The starting design is a 94-residue minibinder set against loops and helices of the ferri-bacillibactin esterase BesA, from Hypocreales.

Target: MLSVAACHSSMLRCLTRARPSLSLSLSPPRSLIHLPPKHRTMATEHSHGHARVPNTLEWLAKTKRGDYLVQVAWPLCWGEDRVAAQDEKVNLVYLVDGNAYFFTAVDVSRRLEYLNSTRTVIVGIGYPPSKYVYDFRRGPDLTPFADEYDMPLDRHGKPRTDISFGEAEQFLDWMKTDVMPYVENELFPKANLHTGRKALFGHSYGGIFALNTMFTEPELFNSFLIASPVIWWNKDFLIRKPEKTFLARDKPVDPPFSLALTWGTGKSELEREPQETDEEWWKRQNCAEHDEMREAAQTLASRLEKSPSVKKIWTREFAGEDHGSVAVTGLQQSLMQFILGKI

Starting design: GKELVMTAYFNDVNGDDVTKKTIKVYQLAPGKFEMELFDENGKLLAKVEINGRLSLKNFKEAAREIYEKAGLPLSEATLKELISKYRTTMMDGQ

Co-folded model of the target and the binder:
């Protein structure tokens, strides 16, 4: 009897269908009596279509605060009708910056579905497609309200005018009242997602959003997956206000949540270049690009370990990843931690 | 030519004395930068080279060096403001 766990994917159902008959018949056109037929080129046609990812859907959510692109992926073994097996254990992962991270999360979840028999629904929340994978609206959507902002500066030392902040509460409220109920109660009739394990992923400013959500509405998710968060944003706002309030709460979060926190060391230049002097090599080895992130992340984890609201903290530093590139490595590894039940 | 990559307008705080100063950083070549320090009237007080990346570590070292060359004290309060300018210029913006 074959192992059913390896054979339950929707791809196996497709393989049991009869194959279309392949007929290779090459007939020259009927020739006229006195003229040889022109040779038809048999060059391969390169018909194009959009690349396809099975078991996904998307919609453009129109809100009074602007449009959002919501993308959803479900396990291949459910088929296109989105029907889970009864009593199946299903993970649910929400990602902000869906334009950048949705497909990476899908690929990771599909590998773990095959290798470990896991079932995961991925929800990416992003913006209408454009030439910019990161939309300007992520600034206000991913950052909390504050009375004052330490504005980013341009190279001339002037406050940037193309960035604003402070709408994370409204963005989260829209997620809570629109996207999450629709996905959790309507899209997957037998999956019971609203009672299952849920995670939120954020990177950089998305890490600000995930931390702020963790401190202010920790009951919304079982796990927070956070890559290279800008912990120092707005003169340590997150530490000064929402973390302080969270740590002072009278009633612990029940059940307690878990945290995956990841960061990089900076791009690996650990191999000495052939013409590099000893001093140049020493300076590269002692570059502190990531040292402030490391300290901020480690001390944040140390403070949170004391809270009865926190079940588990998993941290990882990635050699050779910088602030940008660690999003993918951190996402891949923290998804594995979550989907495999380790956080 | 050299390319401007950072400008910091900051308060130079030494006890009760507060003056306004400016730091400009230019890229001269890959892995080579020049930091310039100006007083409140725009007079150049000193300049130093930064070899390697314009990292926070190298920026802090250059700030200490340029102040030594200018014959000026660098307080911890002034250094903290310069670090904040570096963060908001070079690190913020995802």
């Amino acid at each position: 009897m074959l192992s059913v766990a390896a054979c339950h994917s929707s791809m196996l159902r497709c393989l049991t269908r009869a194959r279309p008959s392949l007929s290779l018949s090459l007939s020259p056109p009927r020739s006229l009596i006195h003229l040889p037929p022109k040779h038809r080129t048999m060059a391969t046609e390169h018909s194009h279509g959009h690349a396809r990812v099975p078991n996904t859907l998307e919609w453009l959510a129109k809100t009074k605060r602007g449009d959002y692109l919501v993308q959803v992926a479900w396990p291949l073994c459910w088929g296109e009708d989105r029907v889970a097996a009864q009593d199946e254990k299903v993970n649910l992962v929400y990602l902000v910056d869906g334009n950048a991270y949705f497909f990476t999360a899908v690929d990771v979840s599909r590998r773990l579905e095959y290798l470990n028999s896991t079932r995961t629904v991925i929800v990416g929340i992003g913006y209408p497609p454009s030439k910019y994978v990161y939309d300007f609206r992520r600034g206000p959507d991913l950052t909390p309200f504050a009375d004052e902002y330490d504005m980013p500066l341009d190279r001339h030392g002037k406050p940037r005018t193309d960035i604003s902040f402070g709408e994370a509460e409204q963005f989260l409220d829209w997620m809570k009242t629109d996207v999450m109920p629709y996905v959790e109660n309507e899209l997957f009739p037998k999956a019971n997602l609203h009672t299952g394990r849920k995670a939120l992923f954020g990177h950089s400013y998305g890490g600000i959003f995930a931390l702020n959500t963790m401190f202010t509405e920790p009951e919304l998710f079982n796990s927070f997956l956070i890559a290279s968060p800008v912990i120092w944003w707005n003169k340590d706002f997150l530490i000064r206000k929402p973390e302080k309030t969270f740590l002072a709460r009278d009633k612990p979060v029940d059940p307690p949540f878990s945290l995956a926190l990841t960061w990089g060391t900076g791009k690996s230049e650990l191999e000495r270049e052939p013409q590099e002097t000893d001093e140049e090599w020493w300076k590269r080895q002692n570059c502190a690009e990531h040292d402030e992130m490391r300290e901020a992340a480690q001390t944040l984890a140390s403070r949170l370990e004391k809270s009865p609201s926190v079940k588990k903290i998993w941290t990882r530093e990635f050699a050779g990843e910088d602030h940008g590139s660690v999003a993918v490595t951190g996402l891949q590894q923290s998804l594995m931690q979550f989907i495999l039940g380790k956080i | 030519g050299k390319e401007l990559v950072m400008t910091a307008y900051f308060n130079d705080v030494n006890g009760d004395d507060v003056t306004k100063k400016t730091i400009k950083v230019y890229q001269l070549a890959p892995g080579k930068f020049e930091m310039e320090l100006f007083d409140e009237n725009g007079k150049l007080l000193a300049k130093v080279e930064i070899n390697g990346r314009l990292s926070l570590k190298n920026f802090k070292e250059a700030a200490r060096e340029i102040y030594e060359k200018a014959g000026l004290p660098l307080s911890e309060a002034t250094l903290k403001e310069l670090i904040s300018k570096y963060r908001t210029t070079m690190m913020d913006g995802q």

The binder's first strand follows a target loop, with Glu3, Leu4 and Thr7 engaging the target's Arg155. From the second helix, Arg87 reaches target Trp232 and Glu292, while Thr88 pairs backbones with target Leu153. All structures and outcomes here are computed predictions, untested by experiment. Mutations are always in the binder, and each step builds on the best design so far, the parent.

## Step 1: Glu3 and Arg87

Problem: Would glutamate 3 to aspartate, with arginine 87 to tyrosine, tighten or loosen the grip?

Solution: Loosen it, by prediction, so the parent stays. The shorter Asp3 loses the salt bridge to target Arg155. Tyr87 lies against target Trp232 and Glu292 but lacks the charge to pair with the glutamate. Either loss could matter.

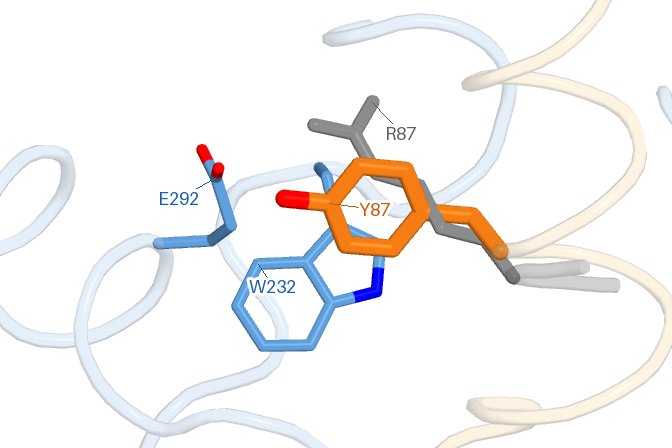
Arginine 87 to tyrosine, old side chain gray and new orange, with target Trp232 and Glu292 in blue. These views use one predicted model apiece and draw its polar contacts as dashes; the text follows the consensus of the predictions, so the two can differ.

## Step 2: Met6

Problem: Following methionine 6 to threonine, how does the binder compare with its parent?

Solution: It is predicted to bind far worse and is dropped. Met6 only grazes target Arg155, yet the mutant cannot be placed reliably on the target. Perhaps the long nonpolar side chain supports the strand.

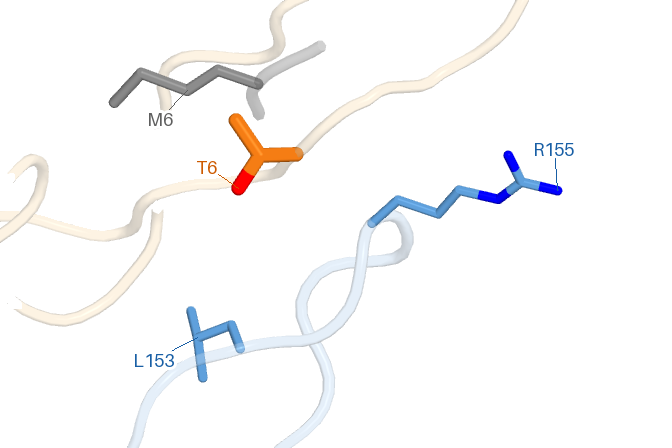
Methionine 6 to threonine, with target Leu153 and Arg155.

## Step 3: Arg53

Problem: Does arginine 53 to glutamine improve complementarity at the interface?

Solution: No, predicted binding is about the same, and the parent stays. A salt bridge to target Glu289 gives way to faint contact with Glu269 as the binder shifts, suggesting that this bridge is dispensable.

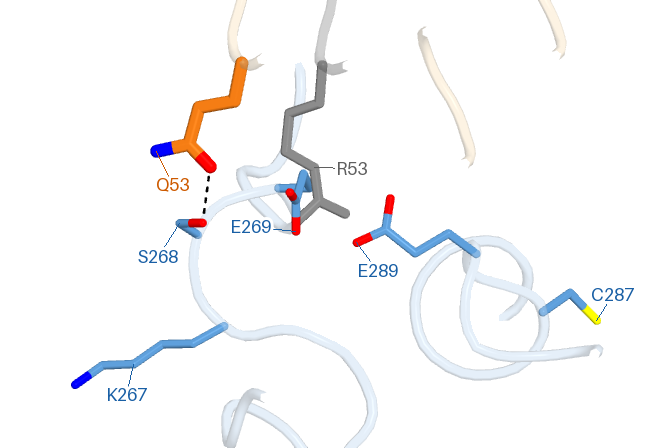
Arginine 53 to glutamine, with target Glu269, Cys287 and Glu289.

## Step 4: Met6 again

Problem: What does methionine 6 to glutamine do to complex formation?

Solution: It is predicted to be strongly disfavoured, so methionine stays. Both residues merely brush target Arg155, so their contacts do not explain the result, though the pose moves. Since nearly size-matched glutamine fares badly, as threonine does, hydrophobicity may be what counts.

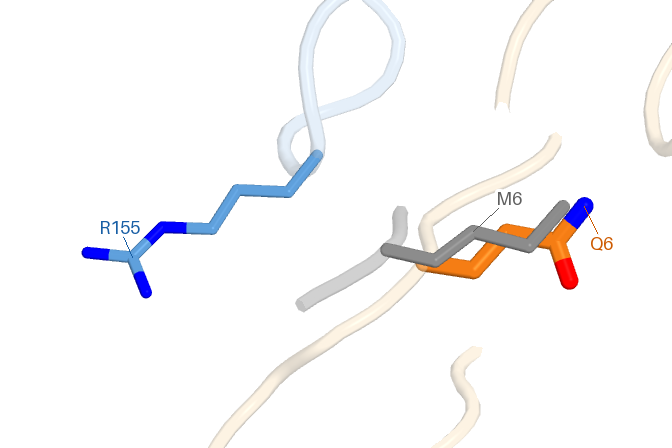
Methionine 6 to glutamine, with target Arg155.

## Step 5: Leu56

Problem: Would leucine 56 to phenylalanine strengthen or weaken the hold on the target?

Solution: Weaken it, as modelled, and leucine remains. Either side chain rests on target Glu292 from the first helix, but the binder shifts, possibly to accommodate the rigid ring.

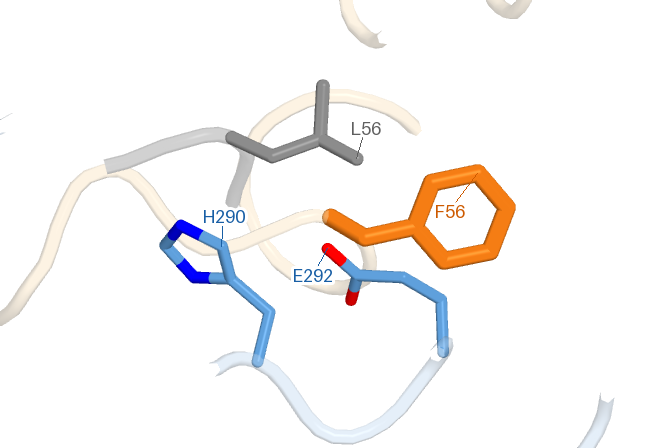
Leucine 56 to phenylalanine, with target His290 and Glu292.

## Step 6: Ser84

Problem: After serine 84 to tyrosine, how does binding compare with the parent's?

Solution: It is expected to be far worse, so serine stays. Tyrosine keeps the hydrogen bond to target Asp150 and adds packing against it, but the pose changes. This spot on the second helix may have little room for bulk.

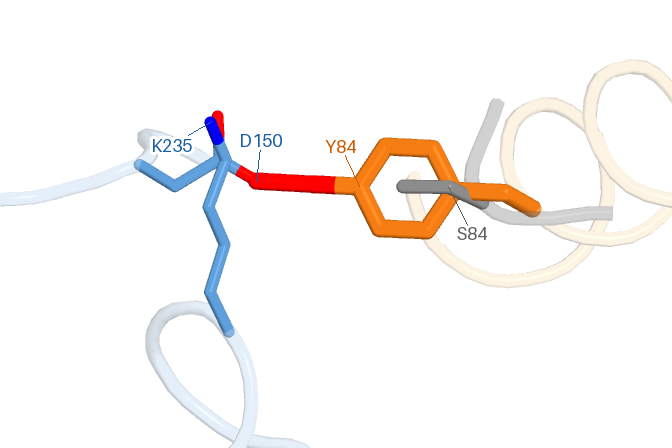
Serine 84 to tyrosine, with target Asp150 and Lys235.

## Step 7: Leu4

Problem: Does leucine 4 to tyrosine improve the fit?

Solution: No, computed binding worsens, and the mutation is dropped. Leu4 leans on target His156 and hydrogen-bonds through its backbone to Arg155. Tyr4 only skims that arginine, suggesting that the ring disturbs the strand's seating.

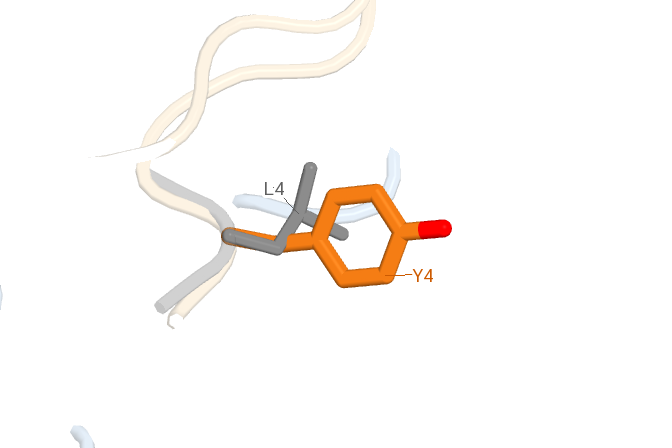
Leucine 4 to tyrosine, with the old binder laid onto the new pose.

## Step 8: Thr88 and Gly93

Problem: How do threonine 88 to glutamine and glycine 93 to tyrosine affect complex formation?

Solution: It is predicted to be favoured, and this becomes the parent. Gln88 keeps the backbone pairing with target Leu153, packs against Asp150 and Leu153, and hydrogen-bonds to the Met151 backbone.

Where Gly93 hardly meets the target, Tyr93 lies against its Val230 and His323 and makes a backbone hydrogen bond to Ser204. Both larger residues plausibly fill unused space, though neither can be credited alone. Binder Leu4 meanwhile loses its packing against target His156.

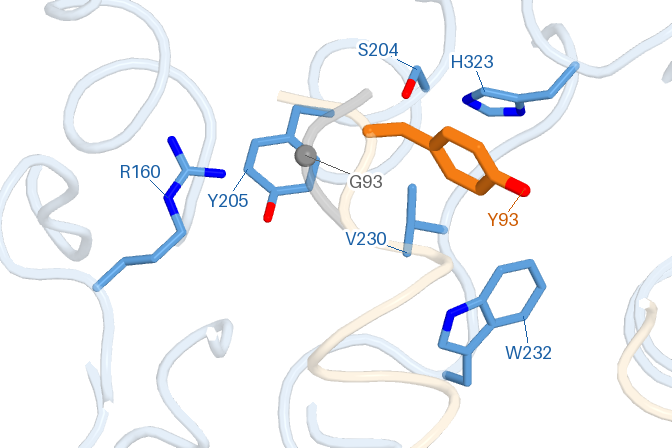
Glycine 93 to tyrosine, with target Ser204, Val230, Trp232 and His323.

## Step 9: Gln88 and Met90

Problem: Would glutamine 88 to asparagine, with methionine 90 to leucine, tighten or loosen the grip?

Solution: Tighten it, by prediction, and both carry forward. Asn88 trades the bond to target Met151 for hydrogen bonds to Asp150's side chain and backbone, nestles along Asp150 through Leu153, and keeps the backbone pairing. The shorter amide seems to suit this loop.

As the pose adjusts, binder Tyr93 meets target Met293, and the backbone of binder Gln94 bonds to target Ser204. Neither residue at position 90 makes lasting target contact, but an indirect contribution remains possible.

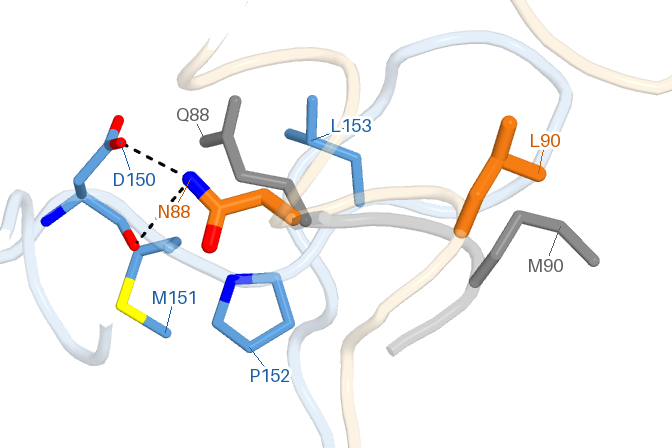
Glutamine 88 to asparagine and methionine 90 to leucine, with target Asp150 through Leu153.

## Step 10: Phe33 and Leu54

Problem: Following phenylalanine 33 to methionine and leucine 54 to histidine, how does the binder compare?

Solution: It is predicted to bind worse than the parent, which stays. His54 hydrogen-bonds to target Asn286, which leucine only grazes, but Met33 gives up phenylalanine's packing against target Trp282. The binder shifts, gaining some contacts while its tail loses packing with target Pro152, Trp232 and Glu292. The losses may outweigh the gains.

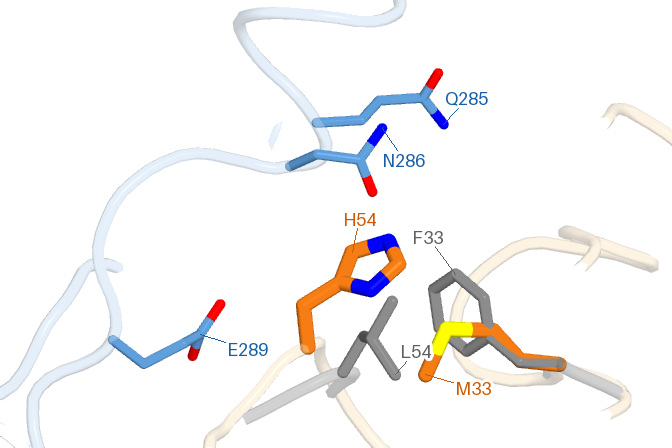
Leucine 54 to histidine and phenylalanine 33 to methionine near target Asn286, with the old binder laid onto the new pose.

## Step 11: Gln94

Problem: Does glutamine 94 to lysine improve complementarity?

Solution: Yes, modelled binding improves, and lysine joins the parent. Gln94 rests on target Ile163 and Tyr205. Lys94 instead uses its backbone to hydrogen-bond to target Arg138 and the Tyr205 backbone, keeping the bond to Ser204. No salt bridge appears, so the benefit may come from a better-seated chain end.

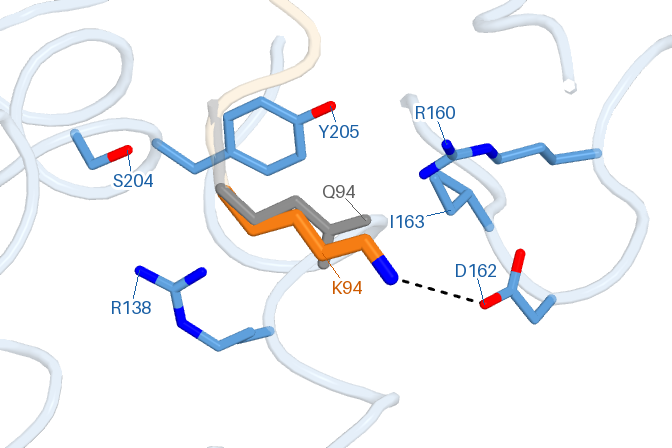
Glutamine 94 to lysine, with target Arg138, Ile163, Ser204 and Tyr205.

## Step 12: Tyr9 and Lys94

Problem: What do tyrosine 9 to proline and lysine 94 to isoleucine do to complex formation?

Solution: It is predicted to be strongly disfavoured, and neither is kept. Pro9 nearly loses tyrosine's contact with target Gly157, and Ile94 swaps the terminal hydrogen bonds for packing against target Tyr205. In the shifted pose, binder Lys60 gains a salt bridge to target Glu292, while binder Arg87 loses one to target Asp236. Proline may distort the strand, or branched isoleucine may unseat the tail.

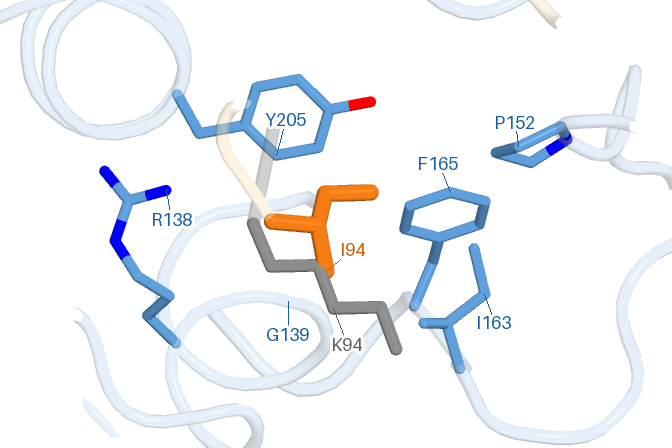
Lysine 94 to isoleucine near target Arg138 and Tyr205, with the old binder laid onto the new pose.

## Step 13: Thr89 and Lys94

Problem: Would threonine 89 to isoleucine, with lysine 94 to tryptophan, tighten or loosen the grip?

Solution: Loosen it, as computed, so the parent stands. Ile89 turns a glancing contact with target Leu153 into packing. Trp94 lies against target Tyr134 and Arg138 and keeps the bonds to Arg138 and Ser204, but loses the backbone pairing with Tyr205. That pairing may be worth more than the added packing, though either mutation could be responsible.

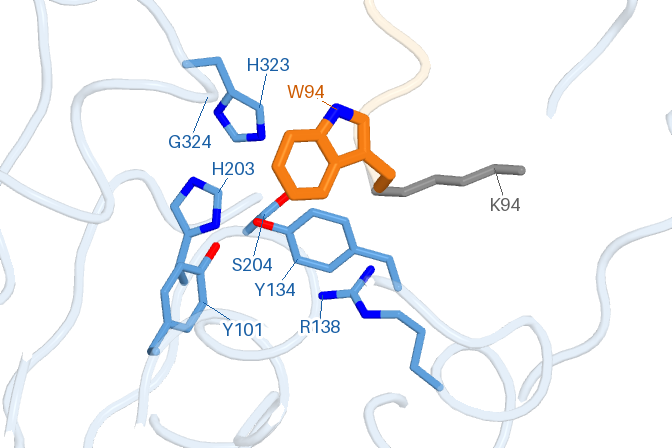
Lysine 94 to tryptophan, with target Tyr134, Arg138 and Ser204.

## Step 14: Ser55 and Ser84

Problem: After serine 55 to arginine and serine 84 to phenylalanine, how does binding compare with the parent's?

Solution: It is predicted to be far worse, and both serines stay. Ser55 lightly touches target Ala288, and Ser84 skims target Asp150 and Lys235. The mutant has no dependable placement from which to read contacts. A ring at position 84 echoes step 6, but arginine may share the blame.

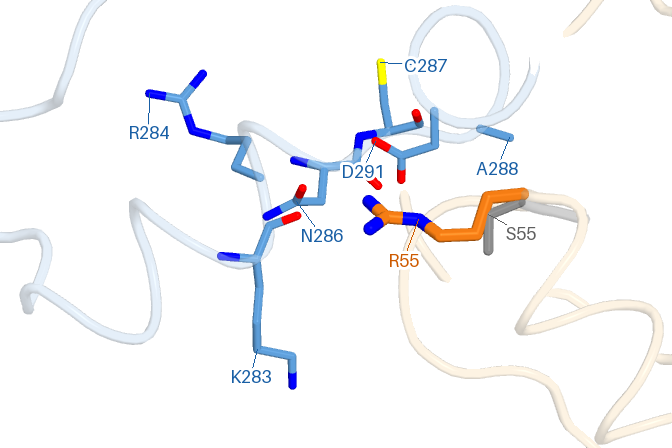
Serine 55 to arginine near target Ala288, with the variant laid onto the parent's pose.

## What the target wants

The best design comes from step 11: GKELVMTAYFNDVNGDDVTKKTIKVYQLAPGKFEMELFDENGKLLAKVEINGRLSLKNFKEAAREIYEKAGLPLSEATLKELISKYRNTLMDYK

It carries threonine 88 to asparagine, methionine 90 to leucine, glycine 93 to tyrosine and glutamine 94 to lysine. It is predicted to bind far better than the start, with a confidently modelled interface.

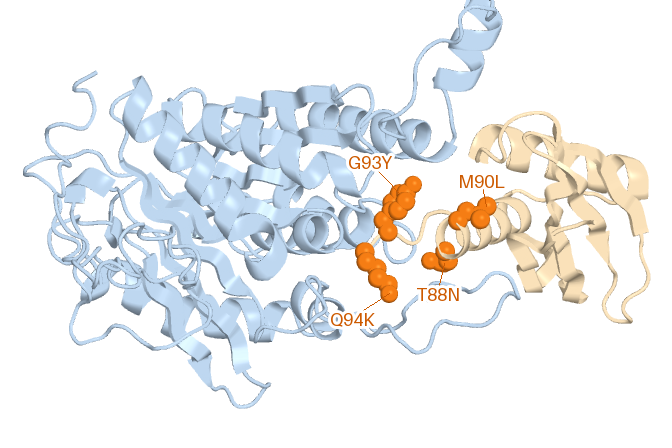
The final complex, target pale blue and binder pale orange, with side chains that differ from the start as orange spheres.

The predictions favour a first strand that holds the target's Arg155 to Gly157 through Glu3, Leu4, Thr7 and Tyr9, with nonpolar methionine at position 6. On the second helix, they favour positive Arg87 against target Trp232, Asp236 and Glu292, and a short amide at 88 along target Asp150 to Leu153. In the tail, they favour an aromatic residue at 93 against target Trp232 and His323, and lysine at 94, its backbone bonded to target Arg138, Ser204 and Tyr205.

They argue against polar replacements at binder position 6 and aromatic rings at 4, 56 and 84. More tentatively, since these come paired with other mutations, they disfavour proline at 9, loss of charge at 87 and bulky hydrophobic residues at 94.